User: The target is the copper resistance protein CopC from the Rhizobium/Agrobacterium group: MRRLPTTLWAMALGFVIVNAVSAWGDGFENVILSSTKDAKESEATFTTDTPKIFVQAHMTDAVKSGSTVVVSWIAVDTGGAAPPNYKIDEVSLHVILANVIDSALSKPNNGWPVGDYNVVFSVDGAVRETIDFKVK

The starting binder is this nanobody: QVQLQESGGGLVQPGGSLRLSCAASGSISGDFFLGWYRQPPGKQREWVATIDSDGTLMYADSVKGRFAISRDNAKNTVYLQMNDLKPEDTAVYYCNAHLSGRDSWGQGTQVTVSS

This is the structural model for those sequences.
């Protein structure tokens, strides 16, 4: 399931059309993907020689203390450089006090394969957030 | 880190078969992605086949129906059965074991398909 927009909050009058809040997006806000650590602006496209790609997200109260959060880096389609939906790497955090989760992925020795990628945030095995990016 | 050694490459005529073996120095059961890649002459390394961490078998479109990946956990070995070989299958074939951002590669075995 792909990331759903978190900005769809159109409500009018007493016949409120409740947009389905994606349970998969609950628990994470201010998700930033960047070639720079601690960036304030998210990027969606990188080059094959980008040294490192960073992701950071703030966890909301929907991520309970005691949960395990996993950040997974996925090569979705790299034109045959890797299998489809290939899990490149992941990091796991057992949540006690932290409100921020971050991860980074370094450039492979031969550069990033050109293609489509995403970063997936999971809580106790359930996908909550997916951020897409490209390498070209 | 698992150490890998490929064997079974060689020269074969079009339509022929080969079986590649990849012996591992440590257990390859569990969460590994186990796979074969190849590097054709003058081209970048490309993916061929994978056993994913759930045991699902996946193949590149160019080899579907002709190649079969398997493993024998007791022998700690991954196999690639290659049937109906074509000249475009000519490459150095590499075994790979991937776990959580770490890759182990073998040194490669040459497969040459030529009349």
């Amino acid at each position: 399931m792909r990331r759903l927009p978190t900005t769809l909050w159109a409500m009018a009058l007493g016949f409120v059309i409740v947009n389905a809040v994606s349970a998969w997006g609950d628990g994470f806000e201010n998700v930033i993907l960047s070639s720079t650590k601690d960036a304030k602006e998210s990027e969606a496209t990188f080059t094959t020689d980008t040294p490192k790609i960073f992701v950071q997200a703030h966890m909301t109260d929907a991520v309970k203390s005691g949960s395990t959060v996993v950040v997974s880096w996925i090569a979705v389609d790299t034109g045959g450089a890797a299998p489809p939906n290939y899990k490149i790497d992941e990091v796991s955090l057992h949540v006690i006090l932290a409100n921020v989760i971050d991860s980074a992925l370094s450039k492979p020795n031969n550069g990033w394969p050109v293609g489509d990628y995403n970063v997936v945030f999971s809580v106790d095995g359930a996908v909550r957030e997916t951020i897409d990016f490209k390498v070209k | 880190q698992v150490q890998l050694q490929e064997s079974g490459g060689g020269l074969v005529q079009p339509g022929g078969s080969l079986r590649l073996s990849c012996a591992a120095s440590g257990s390859i059961s569990g969460d590994f992605f186990l796979g074969w890649y190849r590097q054709p002459p003058g081209k970048q390394r490309e993916w061929v086949a994978t056993i994913d961490s759930d045991g699902t078998l996946m193949y590149a479109d160019s080899v579907k129906g002709r190649f079969a990946i398997s493993r024998d956990n007791a022998k700690n070995t991954v196999y690639l059965q290659m049937n109906d070989l074509k000249p475009e299958d000519t490459a150095v074939y590499y075994c790979n074991a991937h776990l959580s951002g770490r890759d182990s590669w073998g040194q490669g075995t040459q497969v040459t398909v030529s009349s």

Where do they meet?

Model: Numbering each chain sequentially, the site is the target's G80–P84 loop and N85–E90 strand. Binder W47 and T50 lie against the loop, while F33, H98 and G101 meet the strand. All structures and outcomes here are computed rather than measured, by comparing predicted interfaces. Each variant is judged against its parent, the best design so far.

User: Binder G101, in CDR3, makes a backbone hydrogen bond with target I88. Is G101→L predicted to be the better binder?

Model: No, it is predicted worse, and the model cannot place it reliably. Leucine may be too bulky or inflexible where the two backbones approach.

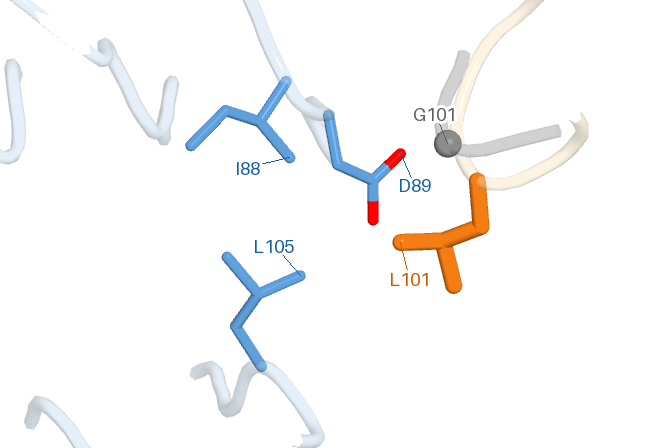
G101→L near target I88, D89 and L105, with the old side chain gray, the new one orange and target residues blue. Each close-up shows one of several predicted models, with close polar atoms joined by dashes; some don't hold up in repeat predictions, and the text doesn't count them.

User: H98, also in CDR3, touches target Y86 and I88, and hydrogen bonds to Y86 and the K87 and I88 backbone. Would H98→N be expected to bind less well?

Model: Yes, weaker binding is predicted, with no dependable pose. Asparagine can hydrogen bond, but probably lacks the ring's reach and packing surface.

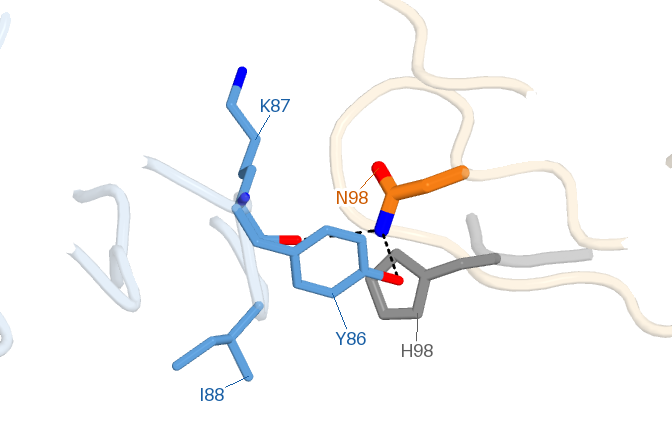
H98→N beside target Y86, K87 and I88.

User: F33, in CDR1, rests against target Y86 and K87, while L99, in CDR3, has no lasting contact. Does F33→I/L99→I strengthen the predicted hold?

Model: Yes, predicted binding strengthens greatly, and this becomes the parent. I33 touches only Y86, I99 stays off the target, and binder D31 now sits near the like-charged target E90. These contacts don't explain the gain, and neither mutation can be credited alone.

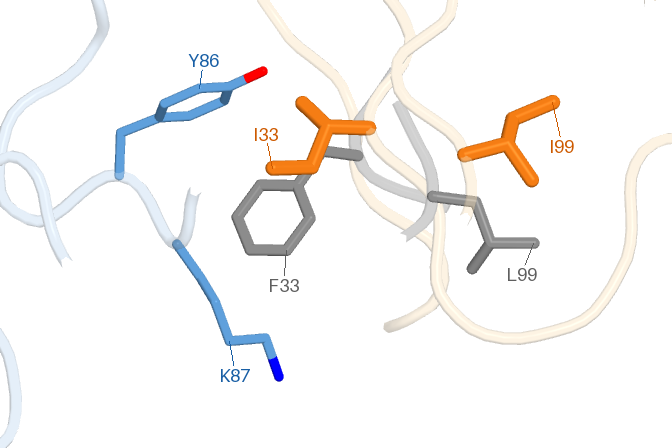
F33→I/L99→I with target Y86 and K87.

User: D103, in CDR3, only grazes target Y86. Does D103→Q retain less predicted affinity than the parent?

Model: Yes, it is predicted to retain far less, and its placement is uncertain. So faint a contact hardly explains that; perhaps the aspartate helps shape CDR3.

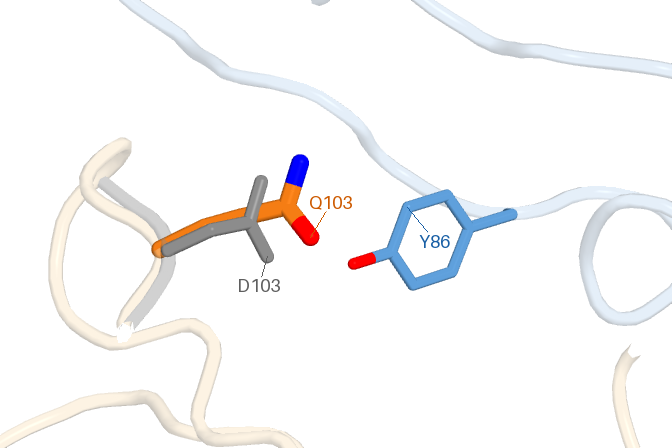
D103→Q near target Y86, overlaid on the parent's pose.

User: I33 leans on target Y86, and M58, in CDR2, on target P84. Is I33→Q/M58→E predicted to bind better?

Model: No, it is predicted much worse, with no trustworthy pose. Both mutations put polar groups against rings that likely prefer nonpolar neighbours, though their effects cannot be separated.

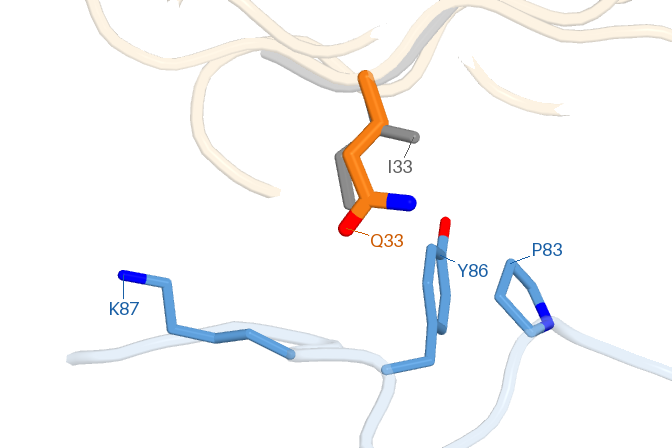
I33→Q near target P83, Y86 and K87, overlaid on the parent's pose.

User: In this parent's CDR3, S100 brushes target D89, and G101 brushes I88 and D89. Would S100→R/G101→A be expected to bind less well?

Model: Yes, weaker binding is expected. A101 packs against D89, but R100 finds no stable partner despite the nearby acids. Losing glycine may again hurt, although arginine could share the blame.

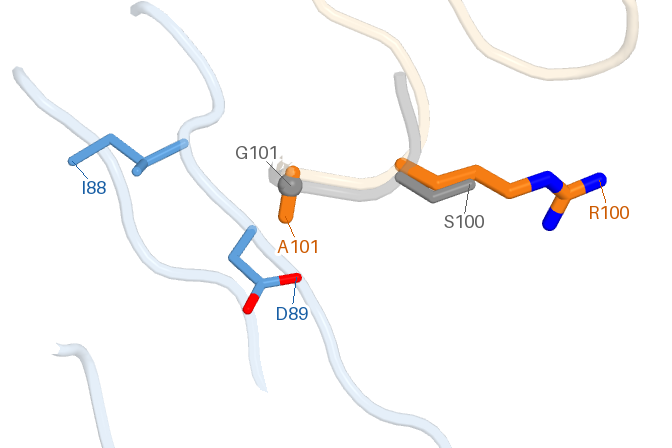
S100→R/G101→A with target I88 and D89.

User: Does S100→T, at that same light contact with target D89, tighten the modelled hold?

Model: No, predicted binding stays roughly where it was, so the parent stands. T100 touches target E90, and binder G101 regains its backbone hydrogen bond to I88. Added contacts evidently need not bring a gain.

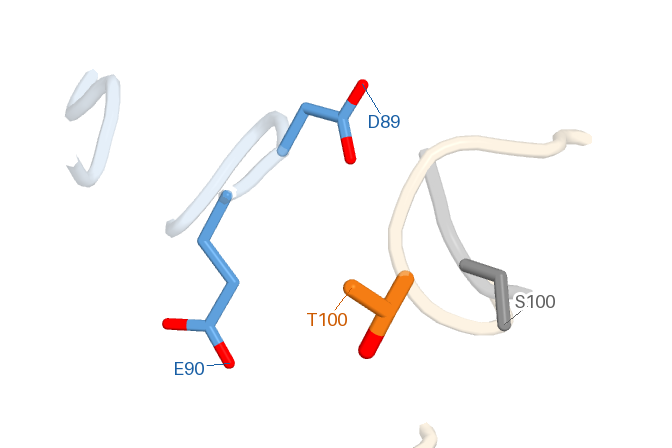
S100→T beside target D89 and E90.

User: M58 sits against target P84. Does M58→K retain less computed affinity?

Model: Yes, far less is predicted, and no reliable pose emerges. Both variants with a charge here fare badly, suggesting that the surroundings of this proline suit an uncharged side chain.

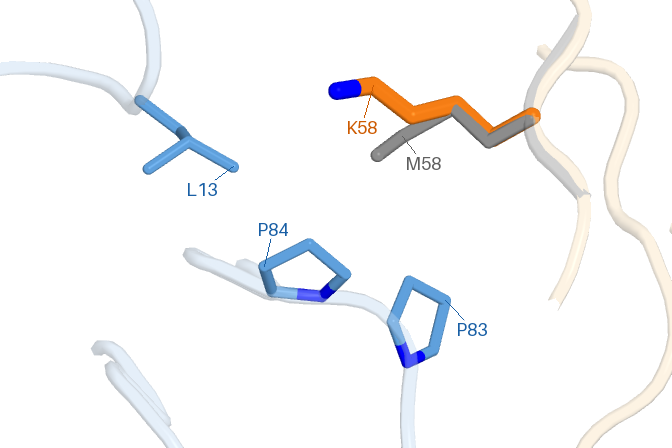
M58→K near target L13, P83 and P84, overlaid on the parent's pose.

User: T50, in CDR2, rests on target P83. Is T50→V predicted to be the better binder?

Model: Yes, it is predicted better and is carried forward. V50 keeps the P83 contact, and framework residue W47 adds packing against target G80. Valine has threonine's shape with a methyl replacing the hydroxyl, which probably suits the nonpolar proline ring.

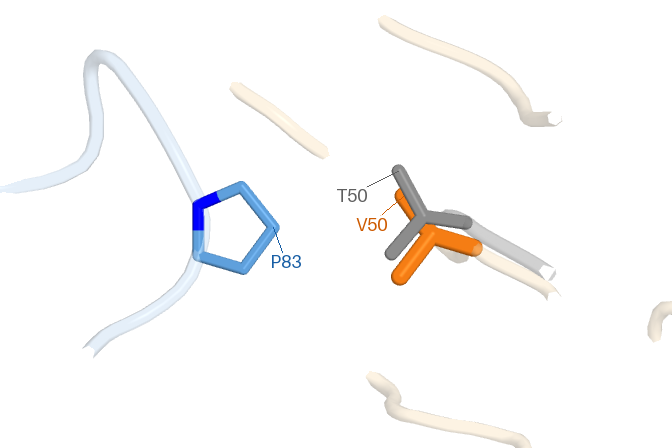
T50→V against target P83.

User: I33 touches just target Y86. Would I33→Y be expected to bind less well?

Model: No, better binding is expected, and it becomes the parent. Y33 lies against target Y86 and K87 and hydrogen bonds to the K87 backbone. A ring carrying a hydroxyl apparently supplies both packing and a polar anchor. Binder M58 loses its P84 contact, so that contact seems dispensable.

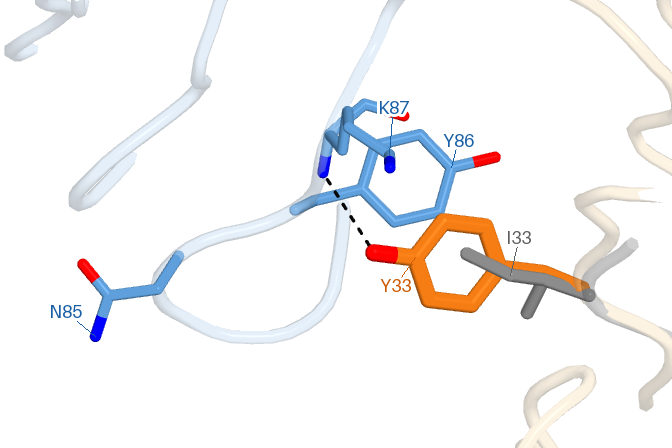
I33→Y with target N85, Y86 and K87.

User: V50 contacts target P83, while H98 packs against Y86 and hydrogen bonds to it and the I88 backbone. Does V50→M/H98→E strengthen predicted binding?

Model: No, predicted binding gets much weaker, and the pose is unresolved. Methionine may crowd P83, and glutamate has neither histidine's ring nor its hydrogen bond donor. Either could be responsible.

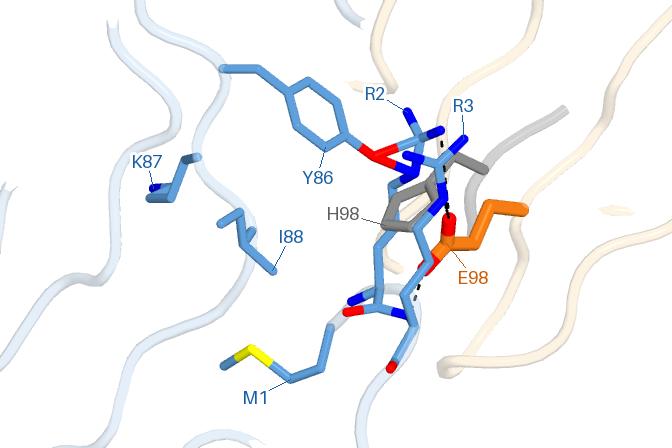
H98→E near target Y86, K87, I88 and M1–R3.

User: D31, in CDR1, now forms a salt bridge with target K87 but also lies near E90. Does D31→A retain less modelled affinity?

Model: Yes, it is predicted to retain less. A31 makes no lasting contact, while binder F32 comes against target K87, D89 and E90. The salt bridge seems worth more than that packing and the relief from repulsion.

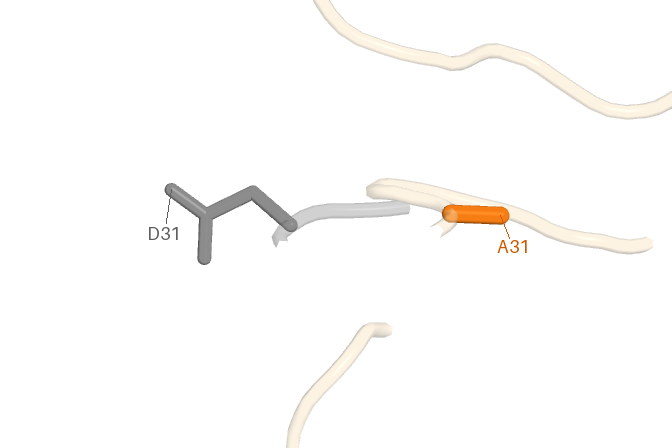
D31→A, with the parent overlaid on the variant's pose and no target residue close enough to draw.

User: S100 still skims target D89. Is S100→H predicted to bind better?

Model: No, it is predicted comparable, and serine stays. H100 also only skims D89, so this position probably lies at the tolerant edge of the interface.

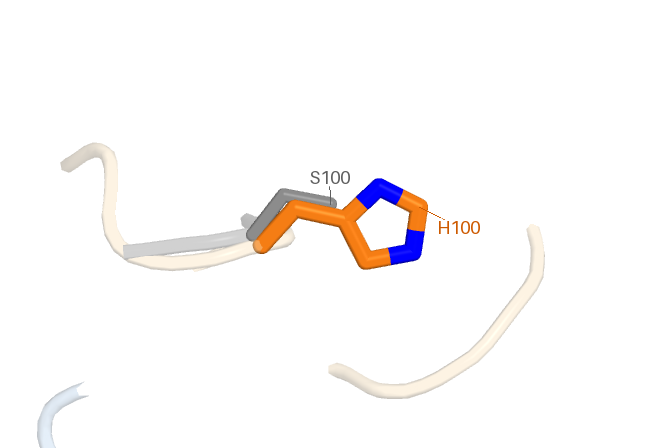
S100→H, with no target residue close enough to draw.

User: Y33 packs against target Y86 and K87 and bonds to the K87 backbone, while G101 grazes I88 and D89. Is weaker binding expected from Y33→M/G101→K?

Model: Yes, much weaker binding is expected. K101 gains a salt bridge with target D89 and a hydrogen bond to the E90 backbone, and binder E46 and W47 add contacts around the target loop. However, M33 touches P83 and Y86 without reaching K87, and H98 loses its bond to the I88 backbone. The lost strand anchors probably outweigh the gains, though neither mutation is isolated.

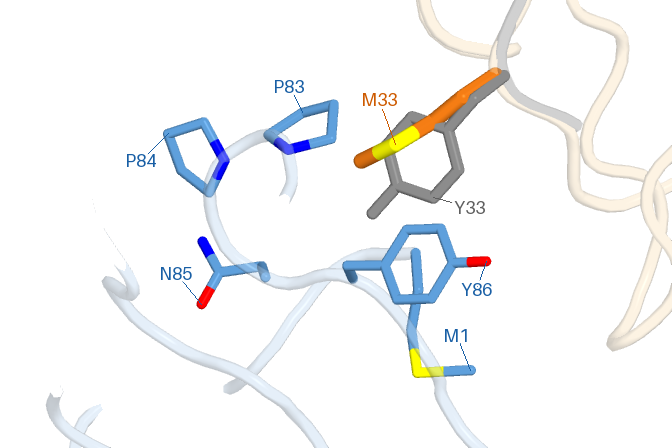
Y33→M near target M1 and P83–Y86, with the parent overlaid on the variant's pose.

User: Does Y33→W alone, replacing those same Y86 and K87 contacts, strengthen the predicted hold?

Model: No, predicted binding gets far weaker. W33 touches target P83 and Y86 but loses K87 and the hydrogen bond, even as binder M58 settles against P83 and P84. The larger ring probably cannot take up tyrosine's position along the strand.

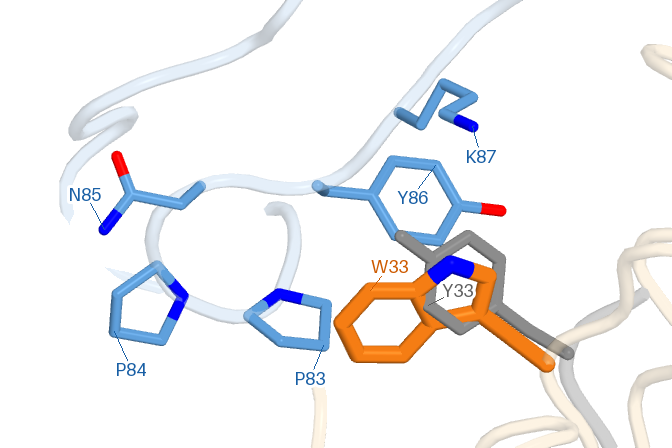
Y33→W beside target P83–K87.

User: Which design comes out best overall?

Model: The one carrying F33→Y/T50→V/L99→I relative to the start. It is predicted to bind far better, with a confidently modelled interface: QVQLQESGGGLVQPGGSLRLSCAASGSISGDFYLGWYRQPPGKQREWVAVIDSDGTLMYADSVKGRFAISRDNAKNTVYLQMNDLKPEDTAVYYCNAHISGRDSWGQGTQVTVSS

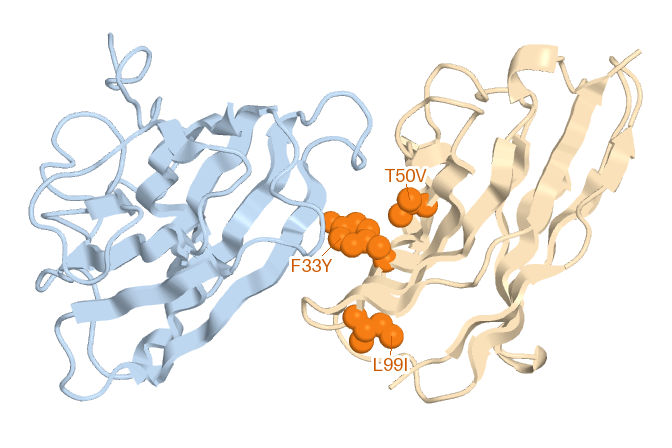
The whole final complex, with the target pale blue, the binder pale orange and side chains differing from the start as orange spheres.

User: What does this target want from a binder?

Model: Along the target's Y86–I88 strand, the predictions favor rings that both pack and hydrogen bond: tyrosine at binder position 33 and histidine at 98. They also favor an acid at 31 to pair with target K87. Against the proline-rich loop, they favor a small nonpolar valine at 50 and an uncharged residue at 58. W47 spans that loop and bonds to the G80 backbone, though it is never varied.

In CDR3, the predictions favor keeping G101 and D103, while position 100 accepts serine, threonine or histidine. I99 is carried along, but its own contribution is unknown. They argue against tryptophan at 33, charge at 58, replacing H98, and giving up the hydrogen bonds to the K87 and I88 backbone for extra contacts at the edges.